# Mutating a nanobody against Listeria RecX

The chosen site on the Listeria regulatory protein RecX poses a problem of mixed chemistry. A helix rich in aspartate and glutamate lies between strands bearing aromatic side chains and a loop with exposed aliphatic ones. A binder must cover these nonpolar groups without stranding the carboxylates among them, which are costly to strip of water.

Target sequence: MKITAITAQQKNKERYNIFVDENYLFSVDEAVLVKFQLKKNKSLTNEEIDEIVEADEIRKGLNRAIQFLARRVRSEKEVRDYLKKQEISEVHISTVIQKLADMNYLDDAEFAKLYIKRK

Starting nanobody (VHH): QVQLVESGGGLVQAGGTLKLSCAASGSISSMKELAWYRQAPGKQRELVASITRFGRTYYADSVKGRFTISKDNAENTLYLRMNSLKPEDTAVYYCKAIEATPDSRYAYWGQGTQVTVSS

Computed backbone of the complex, before any changes:
């Protein structure tokens, strides 16, 4: 399968629509476009397409969760519930949560400590 | 737009097997993702299994090794084969399809089919 066109979305200019064999197939943000070196005439396998779409879903979930956490301290449960409302699939939510934990965005002991001090 | 109709539910003894079907009124080959969800009485709806456009699968930990998601693009049908059923699997099972266009995502849900597992 071959990329035949890449077009920027009108309402979200950091996202791109990928056309494969002249049909719309998926959209990705710019970071995913760069990571997978997506360009016109690049050939993709079915497995690569599924991998790219998964990477975009995880990155979208991460970005939304980080913005959610920037507004105030949140528990892991609050972040999971938020991602469900953002229609991030439950499979990808667990991956997003693990990545946030690895980046030290989720510390339930620190959350409890900060919550108590606010009272 | 796309209608989804589940079938194959019913009453079954623990340890038994059921195969659920979800017939789509349109093509499923272009769907970004197809999934089975379930909702037990008094619980939140949860993801059971999903399958991507090109066949990458995901399973909830509670069903891994017992349930198999599959699809038949030619028949426009999604399947869930459920082996080694437990009373905890008792729920209404819902089919979900996600269609992505260049500008939007649409989710379609079936009306559900009851699965009851008796001890």
């Amino acid at each position: 399968m071959k990329i035949t066109a890449i077009t920027a979305q009108q309402k979200n200019k950091e996202r791109y629509n990928i056309f494969v064999d002249e049909n719309y197939l998926f959209s990705v943000d710019e970071a995913v476009l760069v990571k997978f070196q997506l360009k016109k005439n690049k050939s993709l396998t079915n497995e690569e397409i599924d991998e790219i779409v998964e990477a975009d879903e995880i990155r979208k979930g991460l970005n939304r969760a980080i913005q959610f956490l920037a507004r105030r301290v949140r528990s892991e449960k609050e972040v999971r519930d938020y991602l469900k409302k953002q229609e991030i699939s439950e499979v990808h939510i667990s991956t997003v949560i693990q990545k946030l934990a690895d980046m030290n965005y989720l510390d339930d002991a620190e959350f409890a400590k900060l919550y108590i001090k606010r009272k | 737009q796309v209608q989804l109709v589940e079938s194959g539910g019913g009453l079954v003894q623990a340890g038994g097997t059921l195969k659920l079907s979800c017939a789509a009124s349109g093509s499923i080959s272009s769907m970004k993702e197809l999934a089975w969800y379930r909702q037990a009485p008094g619980k939140q709806r949860e993801l059971v299994a999903s399958i991507t456009r090109f066949g990458r699968t995901y399973y909830a930990d509670s069903v891994k090794g017992r349930f198999t998601i599959s699809k038949d693009n030619a028949e426009n049908t999604l399947y869930l084969r459920m082996n080694s059923l437990k009373p905890e699997d008792t729920a209404v099972y819902y089919c979900k399809a996600i269609e992505a266009t260049p500008d939007s995502r649409y989710a379609y849900w079936g009306q559900g089919t009851q699965v009851t597992v008796s001890s």

Residues are numbered sequentially along each chain, not by an antibody convention. All structures and outcomes here were computed, and none was tested experimentally.

In the starting model, the binder's CDR2 lay against the acidic helix, with Phe54 packed on target Met1, Asn46, Ile49 and Asp50. Binder Lys32 and Arg105 formed salt bridges with target Glu57, CDR3 reached target Tyr24, and framework Leu47 rested on target Glu90 and Val91. Each trial mutated the running best, initially this design, and was compared with it.

## 1. Thr52→Asp/Gly55→Asn

Much weaker binding was computed for Thr52→Asp/Gly55→Asn in CDR2. Thr52 had hydrogen-bonded to target Asp50, which Gly55 grazed, but the variant could not be placed reliably. Repulsion between the carboxylates or loss of glycine's backbone freedom could have been responsible.

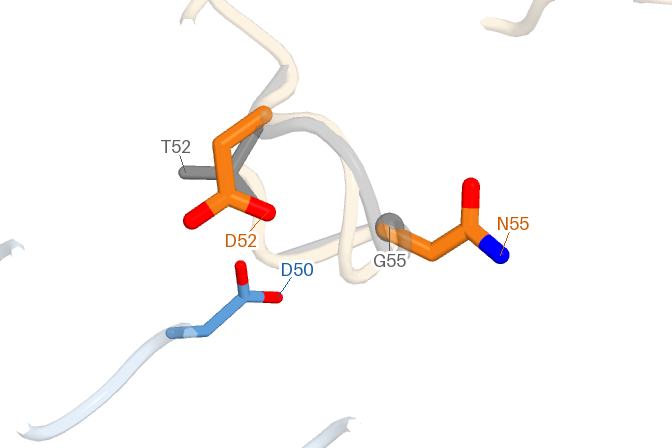
Thr52→Asp/Gly55→Asn overlaid on the earlier pose near target Asp50, with old side chains gray, new ones orange and target residues blue. The close-ups each come from a single predicted structure, whose polar contacts are dashed; the text counts only contacts that most of the models share.

## 2. Tyr58→Leu

Tyr58→Leu in CDR2 diminished predicted binding. Tyrosine had hydrogen-bonded to target Glu54 and packed against Val91 and His92, whereas leucine retained only Val91. A shorter, purely nonpolar side chain apparently could not span the helix and loop.

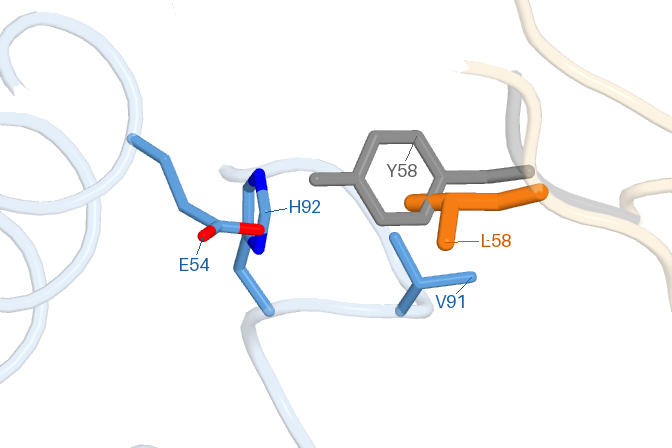
Tyr58→Leu with target Glu54, Val91 and His92.

## 3. Lys32→Arg/Phe54→Asp

Lys32→Arg/Phe54→Asp, in CDR1 and CDR2, likely made a far poorer binder. No dependable pose emerged to replace one holding Lys32's salt bridge and Phe54's packing. Arginine preserved the charge, so suspicion fell on exchanging a ring for a carboxylate beside target Asp50, although neither mutation was isolated.

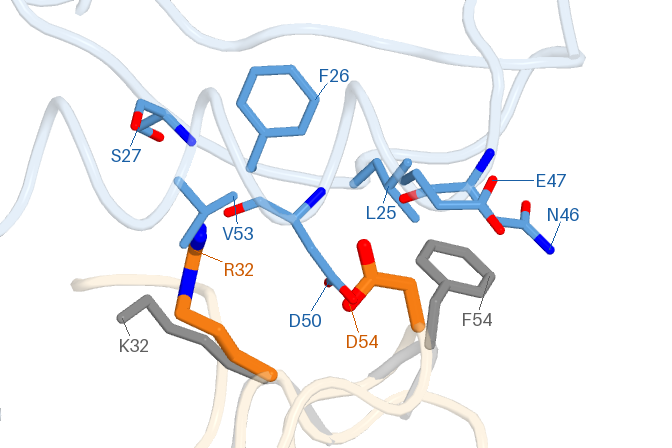
Lys32→Arg/Phe54→Asp superimposed on the earlier pose, with target Leu25, Asn46, Asp50 and Val53.

## 4. Ala100→Gly/Pro102→Asp

Ala100→Gly/Pro102→Asp in CDR3 appeared unfavorable to binding in the model. Glycine lost alanine's faint contact with target Tyr24. Aspartate traded proline's packing on that ring for contact with target Ser27 and salt bridges to Arg15 and Lys60, but approached the like-charged Asp56. Binder Arg53 and Phe54 also shifted their packing. The ion pairs perhaps failed to repay the lost nonpolar contact.

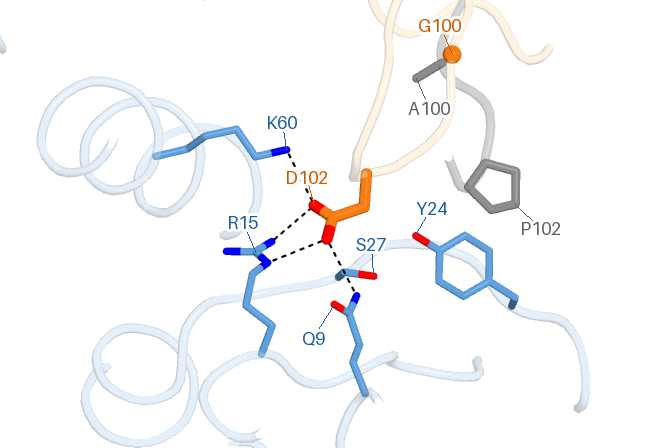
Ala100→Gly/Pro102→Asp, with the old binder laid onto the new pose, near target Gln9, Arg15, Tyr24 and Lys60.

## 5. Arg56→Lys

Essentially unaltered binding was computed for Arg56→Lys in CDR2. Lysine kept the salt bridge to target Glu54 but not the packing on Asp50, suggesting that charge mattered more than shape. Arginine was retained.

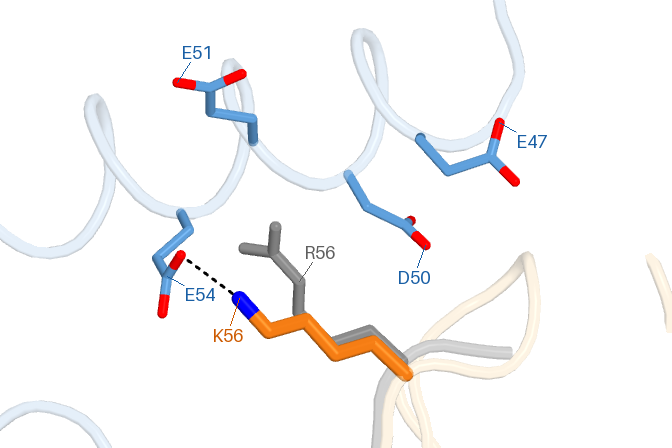
Arg56→Lys beside target Asp50, Glu51 and Glu54.

## 6. Ser104→Gly

Ser104→Gly in CDR3 enhanced predicted binding and entered the running best. Neither residue touched the target consistently, and binder Pro102 lost a backbone hydrogen bond to target Gln9. The contacts did not explain the gain, though glycine may have eased the loop's conformation.

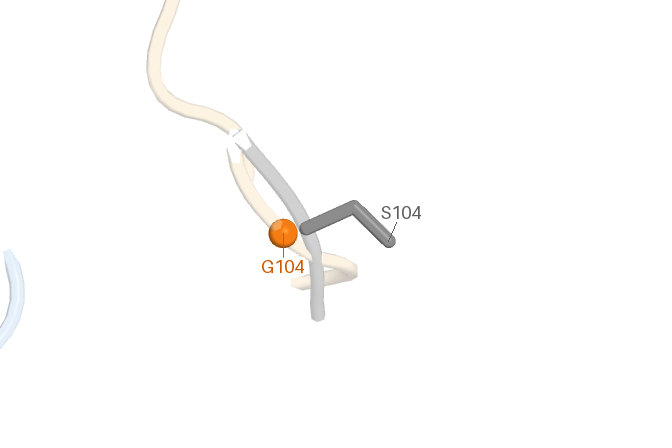
Ser104→Gly, with no target residue near enough to draw.

## 7. Ser50→Asp

Ser50→Asp in CDR2 was likely on par with the running best and was not kept. Serine had only brushed target Val91, and aspartate made no persistent contact, so its charge presumably had little bearing on the interface.

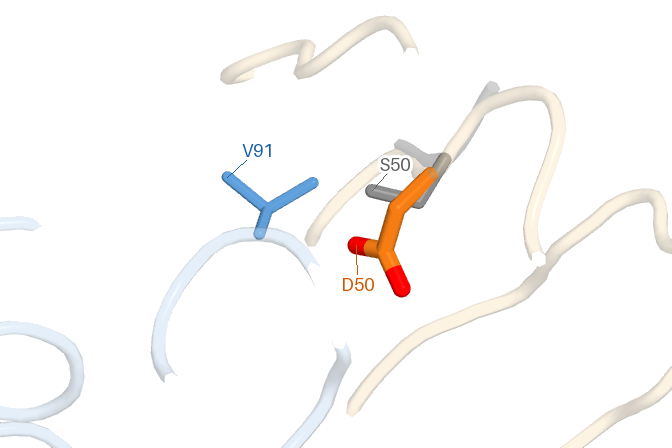
Ser50→Asp near target Val91.

## 8. Ser50→Ala

Ser50→Ala seemed favorable to predicted binding and was carried forward. Alanine brushed target Val91 just as serine had. A methyl group may have suited this nonpolar neighbor better than a hydroxyl or carboxylate, but no new contact accounted for the improvement.

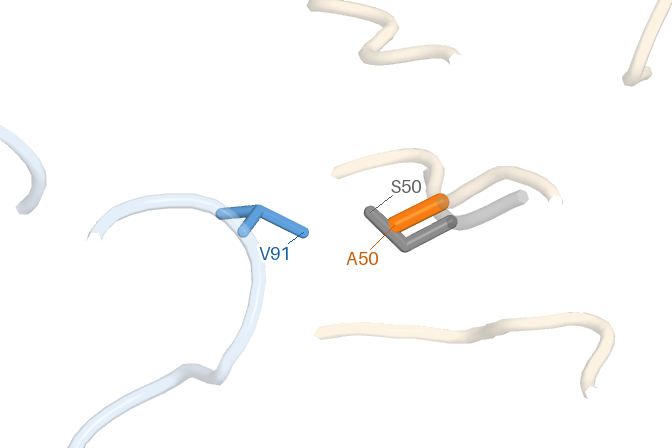
Ser50→Ala near target Val91.

## 9. Tyr58→Ser

Far weaker binding was computed for Tyr58→Ser. Serine still touched target Val91 but lost His92, and new packing of binder Glu33 and Ala50 on Val91 did not compensate. Together with the leucine result, this suggested that the ring's size mattered and that a hydroxyl alone was insufficient.

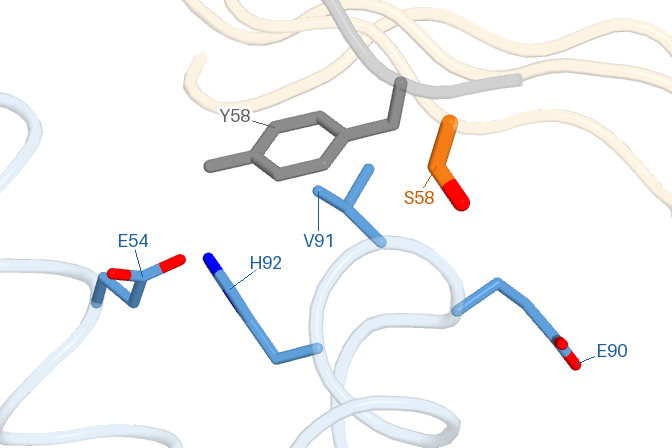
Tyr58→Ser with target Glu54, Glu90, Val91 and His92.

## 10. Arg53→Lys/Phe54→Leu

Predicted binding was diminished by Arg53→Lys/Phe54→Leu in CDR2. Lysine preserved the hydrogen bond to the backbone of target Leu25 but no longer packed on that residue. Leucine kept target Asn46 and Ile49 while losing Met1 and Asp50, and binder Thr52 lost its bond to Asp50. The smaller pair probably covered this surface less completely.

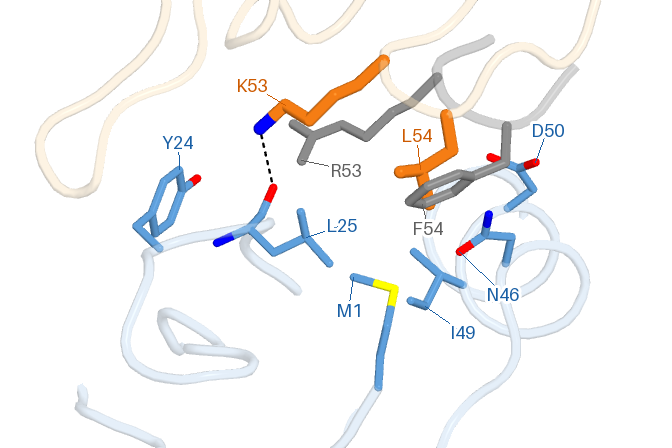
Arg53→Lys/Phe54→Leu with target Met1, Leu25, Asn46, Ile49 and Asp50.

## 11. Arg56→Lys

Arg56→Lys, now in the background containing Ala50 and Gly104, was again likely on par with the running best. As before, the salt bridge to target Glu54 survived while packing on Asp50 was lost. Arginine stayed.

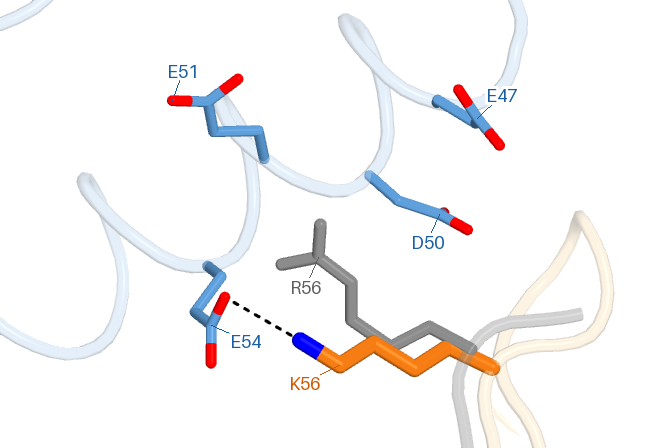
Arg56→Lys with target Glu47, Asp50, Glu51 and Glu54.

## 12. Thr52→Gln

Thr52→Gln appeared inconsequential for predicted binding and was set aside. Glutamine replaced threonine's hydrogen bond to target Asp50 with packing and a bond to its backbone, while the backbones of binder Gly55 and Arg56 also bonded to Asp50. That acid could evidently be satisfied in more than one way.

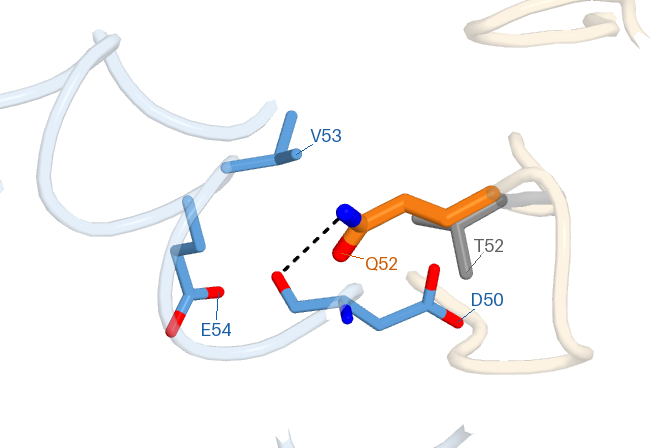
Thr52→Gln with target Asp50, Val53 and Glu54.

## 13. Glu33→Trp

Weaker binding was computed for Glu33→Trp in CDR1. Tryptophan exchanged a hydrogen bond to target Ser89 for packing on Val91 and His92. Meanwhile binder Tyr58 lost His92, and Arg56 lost its packing on target Asp50. The indole may have displaced useful contacts as it made its own.

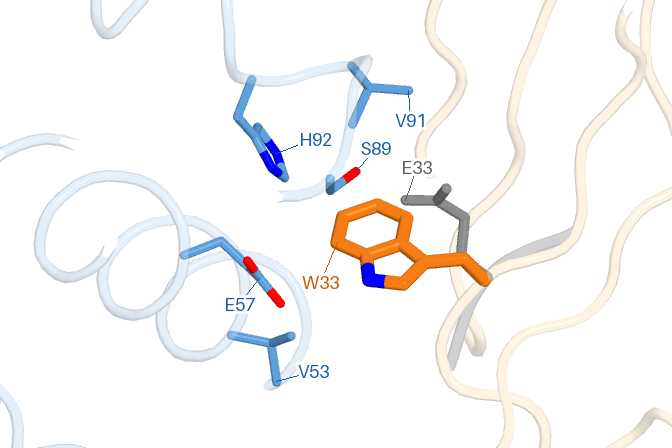
Glu33→Trp with target Ser89, Val91 and His92.

## 14. Ala100→Tyr

Predicted binding was largely unaffected by Ala100→Tyr, so alanine remained. Tyrosine packed on target Tyr24 and Phe26 and hydrogen-bonded to Glu57, and binder Arg105 reached target Ile88. However, binder Tyr58 lost target His92, which may have offset these gains.

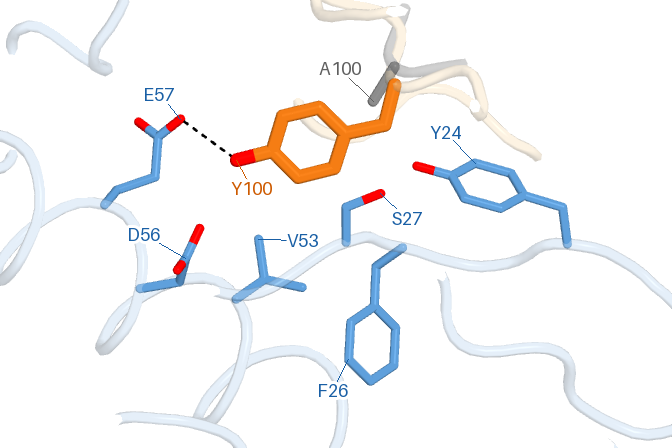
Ala100→Tyr with target Tyr24, Phe26 and Glu57.

## 15. Thr52→Ala/Ala100→Glu

Thr52→Ala/Ala100→Glu likely made a better binder and became the running best. Ala52 packed on target Asp50, which accepted backbone hydrogen bonds from binder Gly55 and Arg56, and Arg56 gained packing on target Glu54. Glu100 sat near the like-charged target Glu57, and binder Leu47 lost target Glu90. A closer CDR2 fit was plausible, but Gln52 had produced the same backbone bonds without benefit, so the source of the gain remained uncertain.

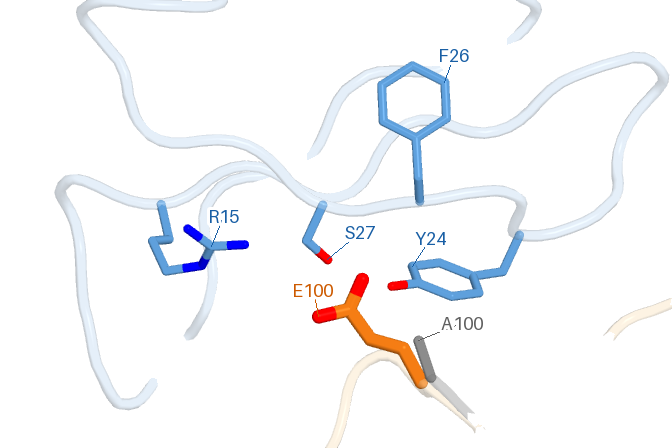
Ala100→Glu with target Arg15, Tyr24, Phe26 and Ser27.

## 16. Glu33→Asp/Glu100→Pro

Glu33→Asp/Glu100→Pro seemed strongly unfavorable to predicted binding. The shorter Asp33 lost the hydrogen bond to target Ser89, and Pro100 scarcely reached target Tyr24 and Leu25. Relief of the repulsion with target Glu57 and added framework contacts with Glu90 did not compensate. The lost bond, a proline-distorted CDR3 or both could have been responsible.

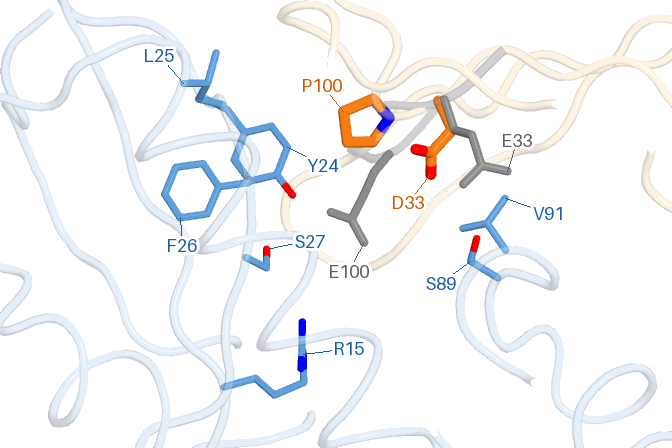
Glu33→Asp/Glu100→Pro with target Tyr24, Leu25, Ser89 and Val91.

## 17. Glu33→Gly/Tyr58→Asn

Weaker binding was computed for Glu33→Gly/Tyr58→Asn. Glycine gave up the bond to target Ser89. Asparagine still hydrogen-bonded to target Glu54 and touched Val91, but lacked tyrosine's packing on Glu54 and His92. Binder Glu100 gained a salt bridge to target Arg15, although binder Lys32 also approached that positive charge. The result fitted earlier losses at both positions without separating their effects.

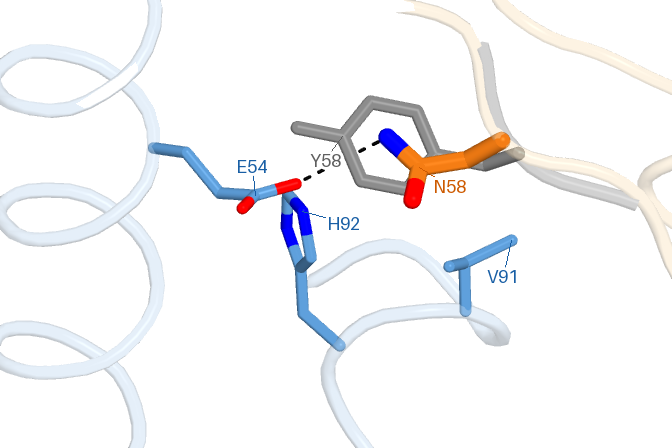
Tyr58→Asn with target Glu54, Val91 and His92.

## 18. Pro102→Leu/Arg105→Leu

Pro102→Leu/Arg105→Leu in CDR3 enhanced predicted binding and was kept. Leu102 extended proline's packing on target Tyr24 to Asn17 and Phe19. Leu105 packed on target Ile88, giving up arginine's salt bridge to Glu57 and bond to the Glu87 backbone, but also its proximity to the like-charged Lys60. Binder Glu100 settled on target Tyr24 and Phe26, away from Glu57, while binder Lys32 neared Lys60. Broader nonpolar burial probably outweighed the lost polar contacts, though neither leucine was tested alone.

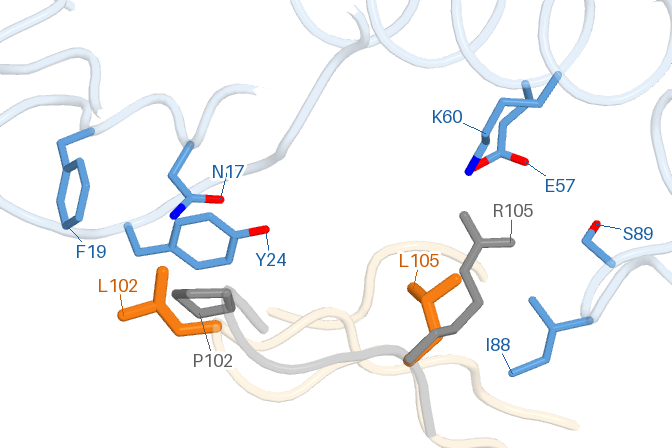
Pro102→Leu/Arg105→Leu with target Asn17, Phe19, Tyr24, Glu57, Lys60 and Ile88.

## The resulting design and the target's preferences

The best design overall carried Ser50→Ala/Thr52→Ala/Ala100→Glu/Pro102→Leu/Ser104→Gly/Arg105→Leu. It was predicted to bind far better than the starting nanobody, with a confidently modelled interface.

Final sequence: QVQLVESGGGLVQAGGTLKLSCAASGSISSMKELAWYRQAPGKQRELVAAIARFGRTYYADSVKGRFTISKDNAENTLYLRMNSLKPEDTAVYYCKAIEETLDGLYAYWGQGTQVTVSS

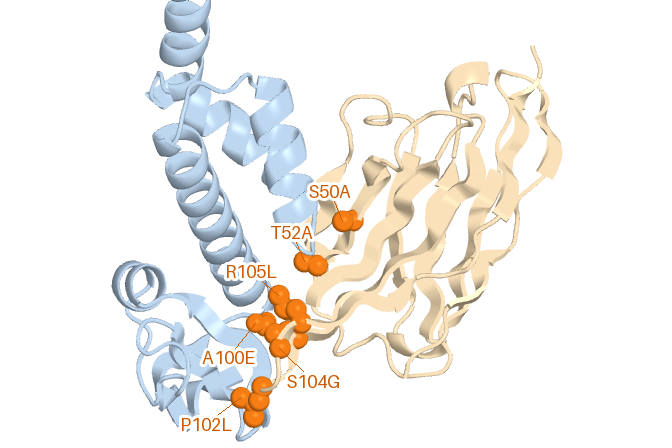
The final complex, with the target pale blue, the binder pale orange and side chains that differ from the start as orange spheres.

Along the acidic helix, the predictions favored a binder with positive charges at positions 32 and 56, facing target Glu57 and Glu54, and with the CDR2 backbone bonded to target Asp50. Arginine and lysine served about equally at 56. Aromatic rings appeared to carry the packing, Phe54 against target Met1, Leu25, Asn46 and Ile49, and Tyr58 across target Glu54, Val91 and His92. Binder Arg53 held target Leu25, and Glu33 supplied the reach to bond with target Ser89.

In CDR3, the predictions favored the leucine pair, with 102 on target Phe19 and Tyr24 and 105 on target Ile88. Glycine at 104 and alanine at 50 each helped without an evident contact, whereas Ala52 and Glu100 were supported only together.

The predictions argued against shrinking Tyr58 or introducing tryptophan at 33. More tentatively, since these came in pairs, they disfavored smaller residues at 33, 53 and 54, proline at 100, aspartate at 102, and new carboxylates at 52 or 54 beside target Asp50.